Side-chain substitutions in a nanobody directed at a HicA-family toxin

The site on this target, an addiction module toxin of the HicA family, posed a mixed chemical problem. Exposed hydrophobic side chains and polar backbone groups lay together along β-strands, flanked by loops and a helix bearing both acidic and basic residues. A binder had to cover the nonpolar surface while finding partners for the polar groups it shielded from water.

Target sequence: MKVREVLRLIESDGWFLVRTTGSHRQFHHPTKPGTVTVAGQPHKTVPPGTLKSILRQAGLKGDN

Starting nanobody (VHH): QWQLVESGGGLVQAGGSLRLSCTASGFILSSHNAGWYRQTAGNEREWVAFILKNGTLAYADSVKGRFTISRDNAKNTVYLQMNSLKPEDTAVYYCAAQFRRDGDYGLYWGQGTPVTVSS

Predicted starting complex, target first:
């Protein structure tokens, strides 16, 4: 998944951007605890381990 | 064409209240996540409060219970009611609307309205 696809995914779950520092984006959710951080330029591919970590932070699990 | 205009800033004593207003023109404010940031000199702008396009409210921990965000869609305006103000709330407050640009987020900013809370 590319960074821009990850951003769209968490946005569709209700995460909203609160802060940017360089290429790092910090997100909050109105009803979910914690923060989600997504880094990198929008066209870059997110490494598999990083993607798993982002999905865990967001409380999202793979479908299937 | 897009414009955000803040008003309502000023000088207030600790424990006091202010209401900030932000009126949008050139776009429908309720179609975007929008809200307030604040900035002190030499620091990054920090998120304060947002009203999401679906109407859900969100607040930074430092302002929960003291600040209330609201929106009047007929006036294309978002408000920040700031109660129980502290000297730490002193900052320039910026209205912002979020939009998607090139697969990332963009922020459209107002000019800022200064708020000073004296002890």

All structures and effects on binding were computed, not measured. Numbering runs sequentially along each chain and follows no antibody scheme, and residues belong to the binder unless assigned to the target. Each design was made from the incumbent, the best design up to that point.

In the starting model, framework Trp47 and CDR2 residues Phe50, Leu52 and Ala58 surrounded target Phe16. Framework Tyr37 and CDR3 Gln98 hydrogen-bonded to the backbone of target Val18 and Leu17, respectively, while Tyr105 lay against target Leu7, Leu17 and Phe27. Glu44, Arg100 and Asp104 formed salt bridges with target Arg19, Glu11 and Arg25, in that order.

1. Compared with the starting design, the binder carrying Leu57→Ile showed essentially no change in predicted affinity. In CDR2, leucine had only grazed target Pro30 and isoleucine made no lasting contact, so little seemed to depend on this side chain. The starting design remained the incumbent.

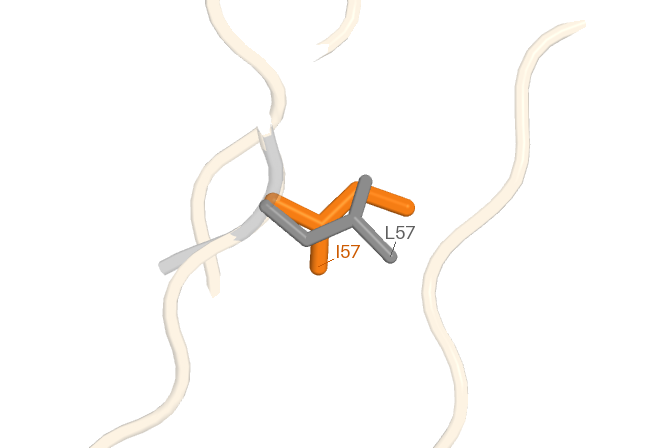
Leu57→Ile, with the old side chain in gray and the new in orange; target residues, blue in close-ups, were too distant to draw. Throughout, dashed lines are the polar contacts of just the one model drawn; the text goes by what most predictions agree on, which may be fewer bonds.

2. The Ala34→Thr/Gly106→Ser variant outperformed the incumbent in modelled binding and replaced it. Neither position, in CDR1 and CDR3 respectively, held a steady contact with the target before or after. The contacts therefore did not explain the gain.

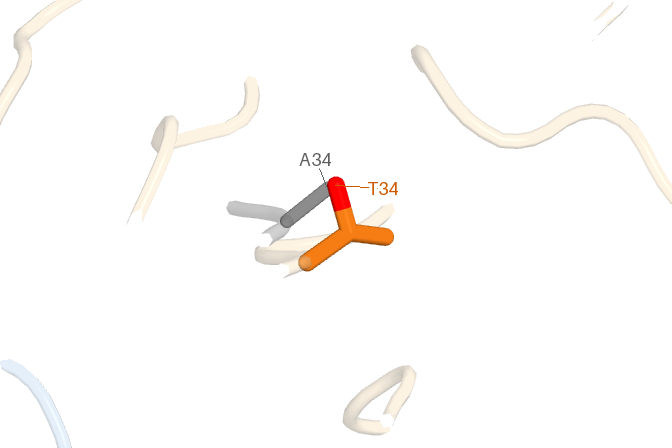
Ala34→Thr, with no target residue near enough to draw.

3. With Phe50→Arg/Asp102→Asn/Asp104→Asn, the binder was predicted to bind far less readily and was set aside. It could not be placed reliably on the target. In the incumbent, Phe50 had rested on target Phe16, Asp104 had paired with target Arg25, and Asp102 had skimmed target Pro42. Putting a charge into an aromatic contact and neutralizing a salt bridge were both plausible costs.

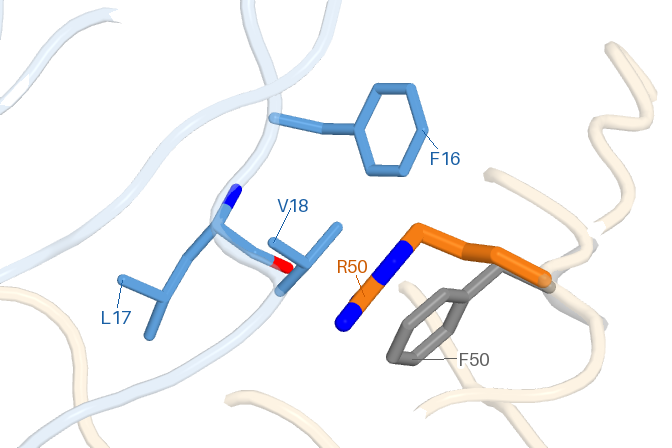
Phe50→Arg, laid onto the earlier design's pose, with target Phe16, Leu17 and Val18.

4. Once Arg100→Glu/Asp102→Tyr was introduced in CDR3, the computed interaction persisted at about the same strength, and the incumbent stayed. The charge reversal removed the salt bridge to target Glu11, while Tyr102 remained marginal to target Pro42. Tyr105 also lost its hydrogen bond to target Glu11 and part of its packing. Compensation may have come from CDR2, where Lys53 now paired with target Glu11 and both Leu52 and Ala58 met target Pro30.

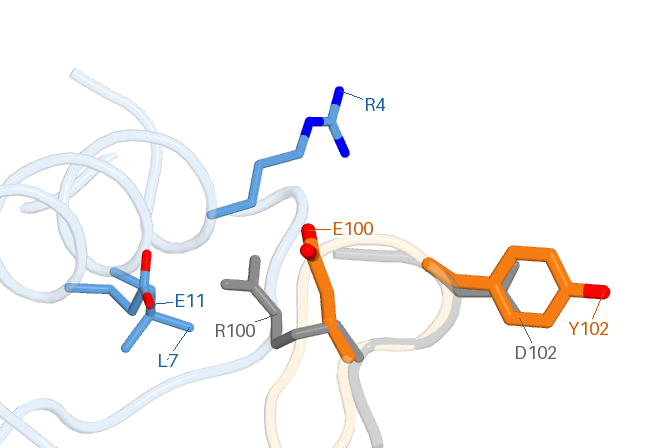
Arg100→Glu/Asp102→Tyr, with target Arg4, Leu7 and Glu11.

5. The Gln98→Leu/Arg100→Asn/Tyr105→Thr variant was expected to bind far less avidly than the incumbent and was dropped. No dependable complex emerged. Leucine lacked the amide with which Gln98 could bond to the backbone of target Leu17, asparagine lacked the charge to pair with target Glu11, and threonine offered little bulk for target Leu7, Leu17 and Phe27. Any of these CDR3 changes could have contributed.

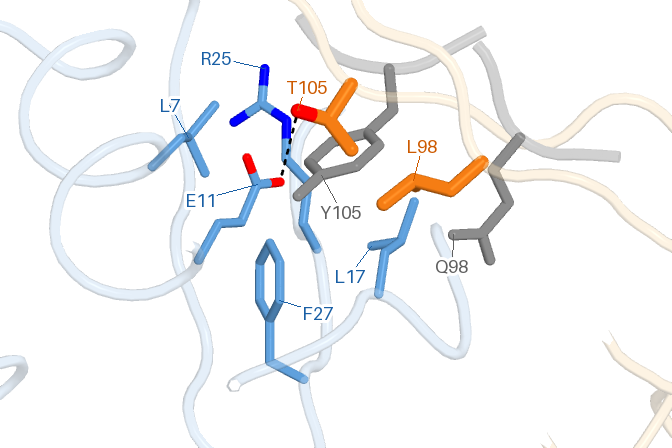
Gln98→Leu/Tyr105→Thr, with target Leu7, Glu11, Leu17, Arg25 and Phe27.

6. Relative to the incumbent, the binder carrying Leu52→Trp/Gln98→Met showed a loss of predicted affinity and was not kept. Trp52 still covered target Phe16, reached target Pro30 and bonded to the backbone of target Gly14. Met98 made broader contact than glutamine but gave up the hydrogen bond to target Leu17. Tyr37 shifted its bond from target Val18 to Leu17, and Arg100 lost its salt bridge. The added surface apparently did not repay the disturbed polar contacts.

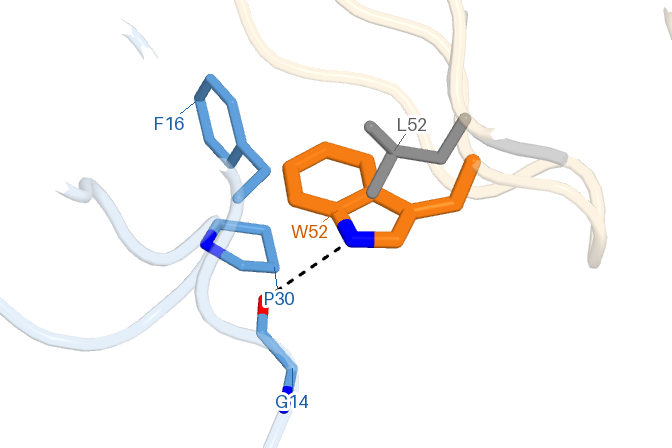
Leu52→Trp, with target Gly14, Phe16 and Pro30.

7. The Thr56→Trp/Ala58→Val/Tyr105→Met variant underperformed the incumbent in computed binding and was discarded. In CDR2, Trp56 extended to target Thr31 and Val58 to target Pro30. Met105 kept target Leu7 and Phe27 covered but lost contact with target Leu17 and the hydrogen bond to target Glu11. Lys53 and Leu107 picked up those two partners between them, so the contacts gave no clear cause.

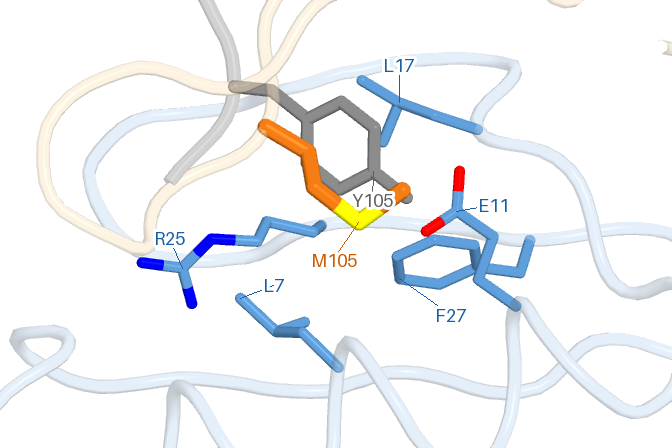
Tyr105→Met, with target Leu7, Glu11, Leu17, Arg25 and Phe27.

8. Given Asn33→Tyr/Gln98→Asp/Leu107→Tyr, the binder was modelled to bind far less readily, and the incumbent stood. Its position on the target was uncertain. Asn33 in CDR1 had brushed target Phe16, and Leu107 in CDR3 had brushed target Leu17 and Thr20, so the tyrosines may have crowded the interface. Aspartate at 98 also replaced a hydrogen-bond donor with a negative charge beside the target's backbone.

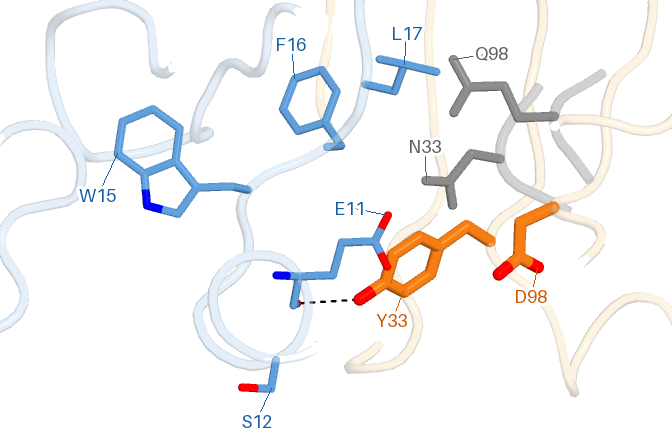
Asn33→Tyr/Gln98→Asp, with target Glu11, Ser12, Trp15, Phe16 and Leu17.

9. Once Leu52→Pro/Asp102→Lys/Tyr105→Phe was introduced, the predicted interaction weakened, and the design was not retained. Pro52 no longer held target Phe16, while Lys102 stayed at the fringe of target Pro42. Phe105 had no hydroxyl to offer target Glu11 and also lost touch with target Leu17. Thinner hydrophobic coverage was a possible cause, despite a new hydrogen bond from Glu44 to target Thr21.

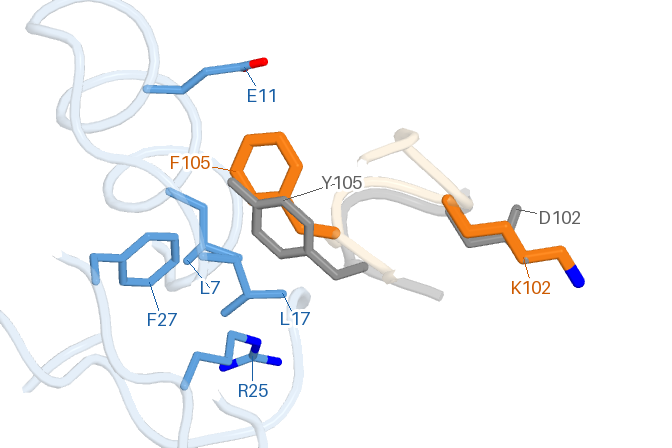
Asp102→Lys/Tyr105→Phe, with target Leu7, Glu11, Leu17, Arg25 and Phe27.

10. The Gln98→Phe/Asp102→Tyr/Asp104→Glu variant was predicted to bind far less avidly than the incumbent and was rejected. The modelling settled on no trustworthy arrangement. A phenyl ring could not reproduce the hydrogen bond to target Leu17, and glutamate, though still acidic, may have been too long to fit against target Arg25 and Pro42. Tyr102 was a weaker suspect, having been tolerated in design 4.

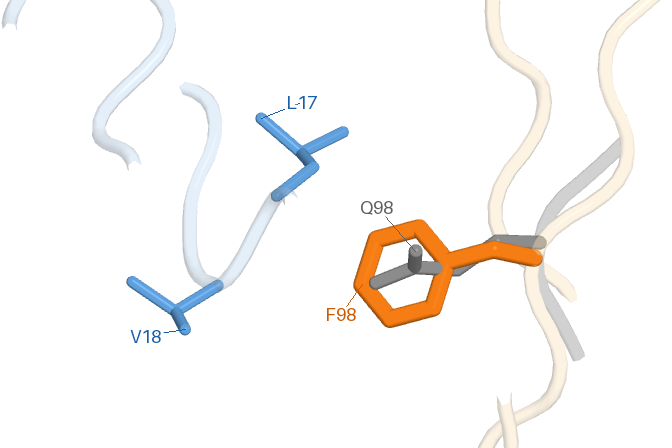
Gln98→Phe, with target Leu17 and Val18.

11. Compared with the incumbent, the binder carrying Gly103→Pro showed a loss of computed affinity, so glycine stayed. Proline pressed against target Arg4 and Pro42, which glycine had hardly reached, so lost contact was not the explanation. Glycine can adopt backbone angles closed to other residues, and CDR3 may have needed that freedom.

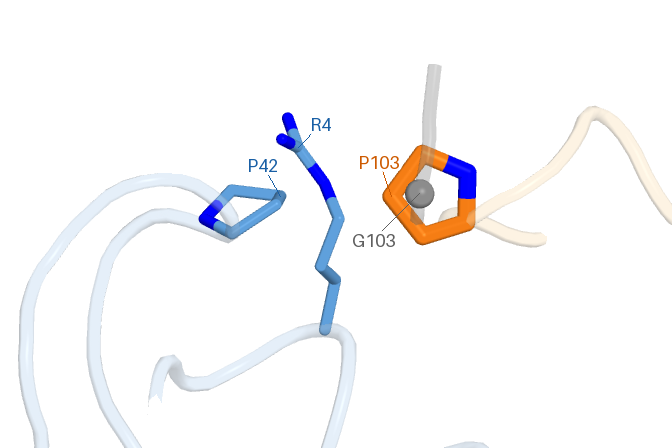
Gly103→Pro, with target Arg4 and Pro42.

12. The Asn54→Thr/Thr56→Ala/Tyr105→Ile variant surpassed the incumbent in predicted binding, and all three substitutions were carried forward. Ile105 gave up the hydrogen bond to target Glu11 but kept the packing against target Leu7, Glu11, Leu17 and Phe27, whereas methionine and phenylalanine had both let go of target Leu17. Thr54 made no steady contact, and Ala56 still met target Pro30. Leu52 gained contact with target Gly14 and Pro30, and Tyr37 added a bond to the backbone of target Leu17. A closer overall fit seemed plausible, but no single substitution could be credited.

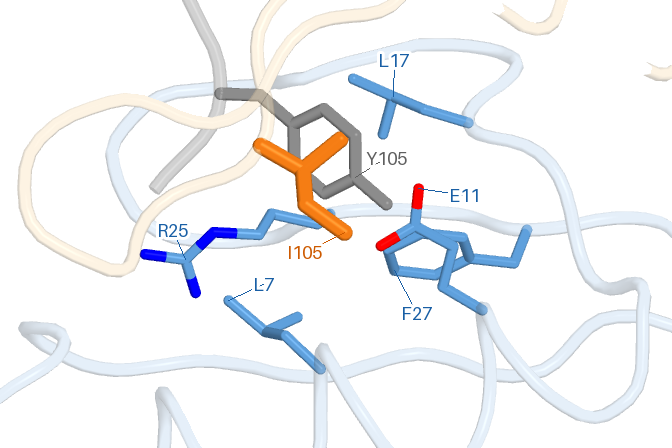
Tyr105→Ile, with target Leu7, Glu11, Leu17, Arg25 and Phe27.

13. With Phe50→Trp/Ala58→Ile/Asp104→Ser, the binder was expected to bind far less readily and was abandoned. No reliable binding mode was found. The larger CDR2 side chains may have overfilled the space around target Phe16, and serine could not form a salt bridge with target Arg25. As in design 3, positions 50 and 104 changed together, leaving their effects entangled.

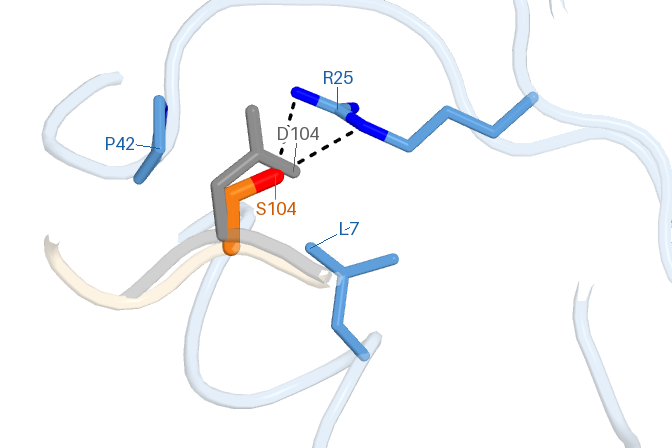
Asp104→Ser, with target Leu7, Arg25 and Pro42.

14. Once Gln98→Asn was introduced, the modelled interaction strengthened, and this design became the incumbent. Shorter by one methylene, asparagine preserved the hydrogen bond to the backbone of target Leu17 and also nestled against that residue. Asn33 came into contact with target Phe16, although Tyr37 lost its extra bond and Ile105 drew away from target Glu11. The gain belonged to this one substitution, perhaps because a shorter amide let the binder sit closer to the strand.

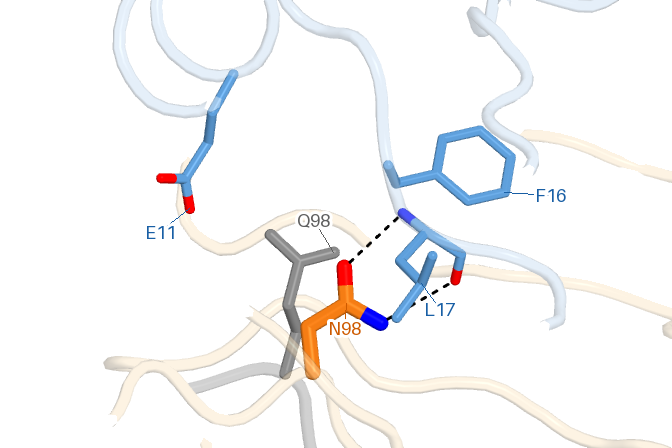
Gln98→Asn, with target Glu11, Phe16 and Leu17.

15. The Lys53→Thr variant was predicted to bind about as well as the incumbent, which was retained. Lys53 in CDR2 had by then formed a salt bridge with target Glu11, and threonine made no lasting contact in its place. The bridge appeared dispensable, possibly because Arg100 paired with the same glutamate.

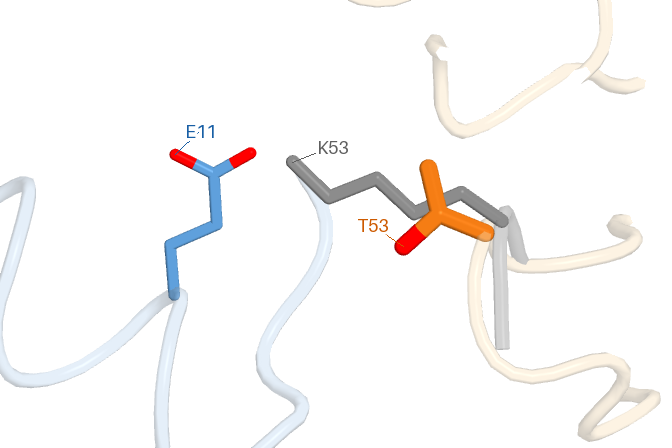
Lys53→Thr, with target Glu11.

16. Against the incumbent, the binder carrying Asn33→Arg/Arg100→His showed a large loss of predicted affinity and was dropped. Arg33 stayed on target Phe16 and engaged target Glu11 through both a salt bridge and a backbone hydrogen bond. His100 hydrogen-bonded to that glutamate in place of the former salt bridge and no longer touched target Arg8. Lys53 lost its own bridge, and Ala56 left target Pro30. The bulky Arg33 may have displaced CDR2, but the contacts did not readily account for so large a loss.

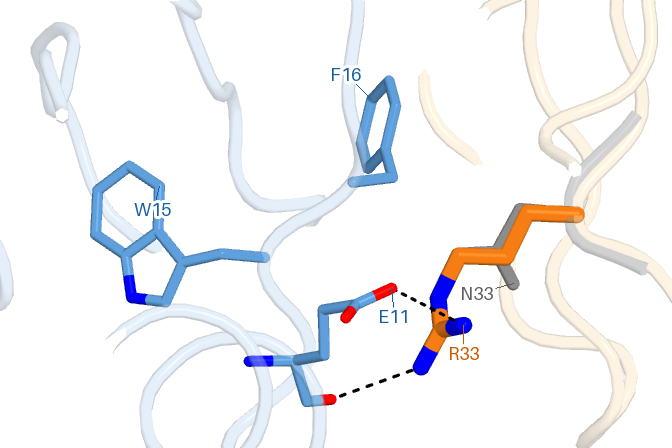
Asn33→Arg, with target Glu11, Trp15 and Phe16.

17. The Asn98→Leu/Gly103→Ile variant fell far short of the incumbent in computed binding and was not adopted. Its placement was too uncertain for contacts to be read. Leucine removed the amide facing the backbone of target Leu17, and the β-branched isoleucine may have constrained CDR3, as proline seemed to in design 11.

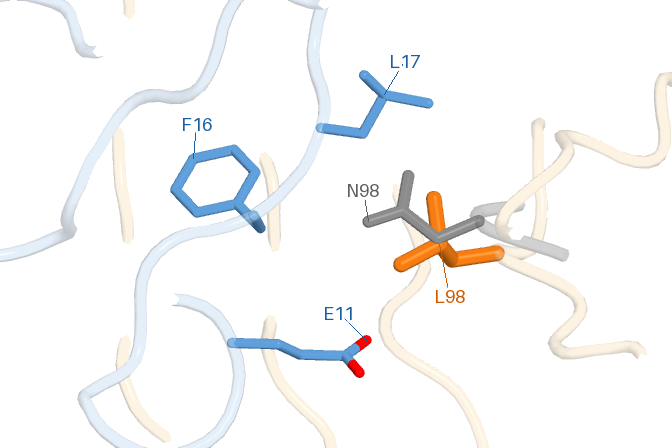
Asn98→Leu, with target Glu11, Phe16 and Leu17.

Design 14 was the best overall, carrying Ala34→Thr/Asn54→Thr/Thr56→Ala/Gln98→Asn/Tyr105→Ile/Gly106→Ser. It was predicted to bind far better than the starting nanobody, and its interface was modelled with confidence.

Final sequence: QWQLVESGGGLVQAGGSLRLSCTASGFILSSHNTGWYRQTAGNEREWVAFILKTGALAYADSVKGRFTISRDNAKNTVYLQMNSLKPEDTAVYYCAANFRRDGDISLYWGQGTPVTVSS

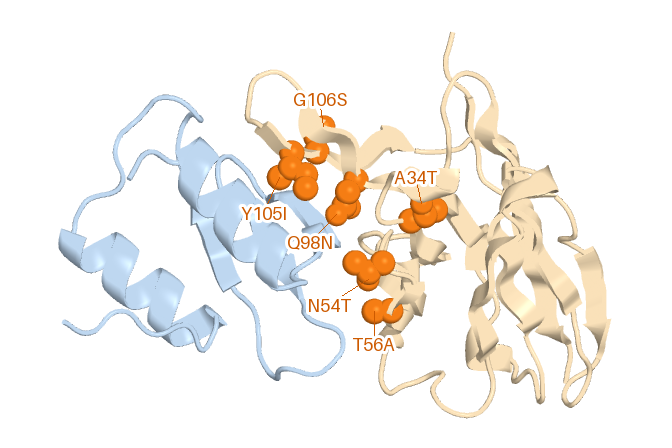
The whole final complex, with the target in pale blue, the binder in pale orange and the side chains that differ from the start as orange spheres.

The predictions favored a close-fitting hydrophobic surround for target Phe16 and Pro30, with aromatic Trp47 and Phe50, aliphatic Leu52 and small side chains at 33, 56 and 58. Along the target's strand they favored hydrogen bonds to the backbone from Tyr37 and from a neutral amide at 98, with asparagine ahead of glutamine. Position 105 did best with a side chain covering target Leu7, Leu17 and Phe27 together, which isoleucine managed without a hydroxyl. At the rim, the favored designs kept Gly103 and paired Asp104 with target Arg25. Glu44 paired with target Arg19 but, like Tyr37 and Trp47, was never varied, while individual salt bridges to target Glu11 looked replaceable.

The predictions disfavored proline at 103. They also went against every design that removed the amide at 98, replaced Phe50, Leu52 or Asp104, or added bulk at 33, 56 or 58, although those changes were only tried alongside others. Extra contact area alone was a poor guide to predicted binding at this site.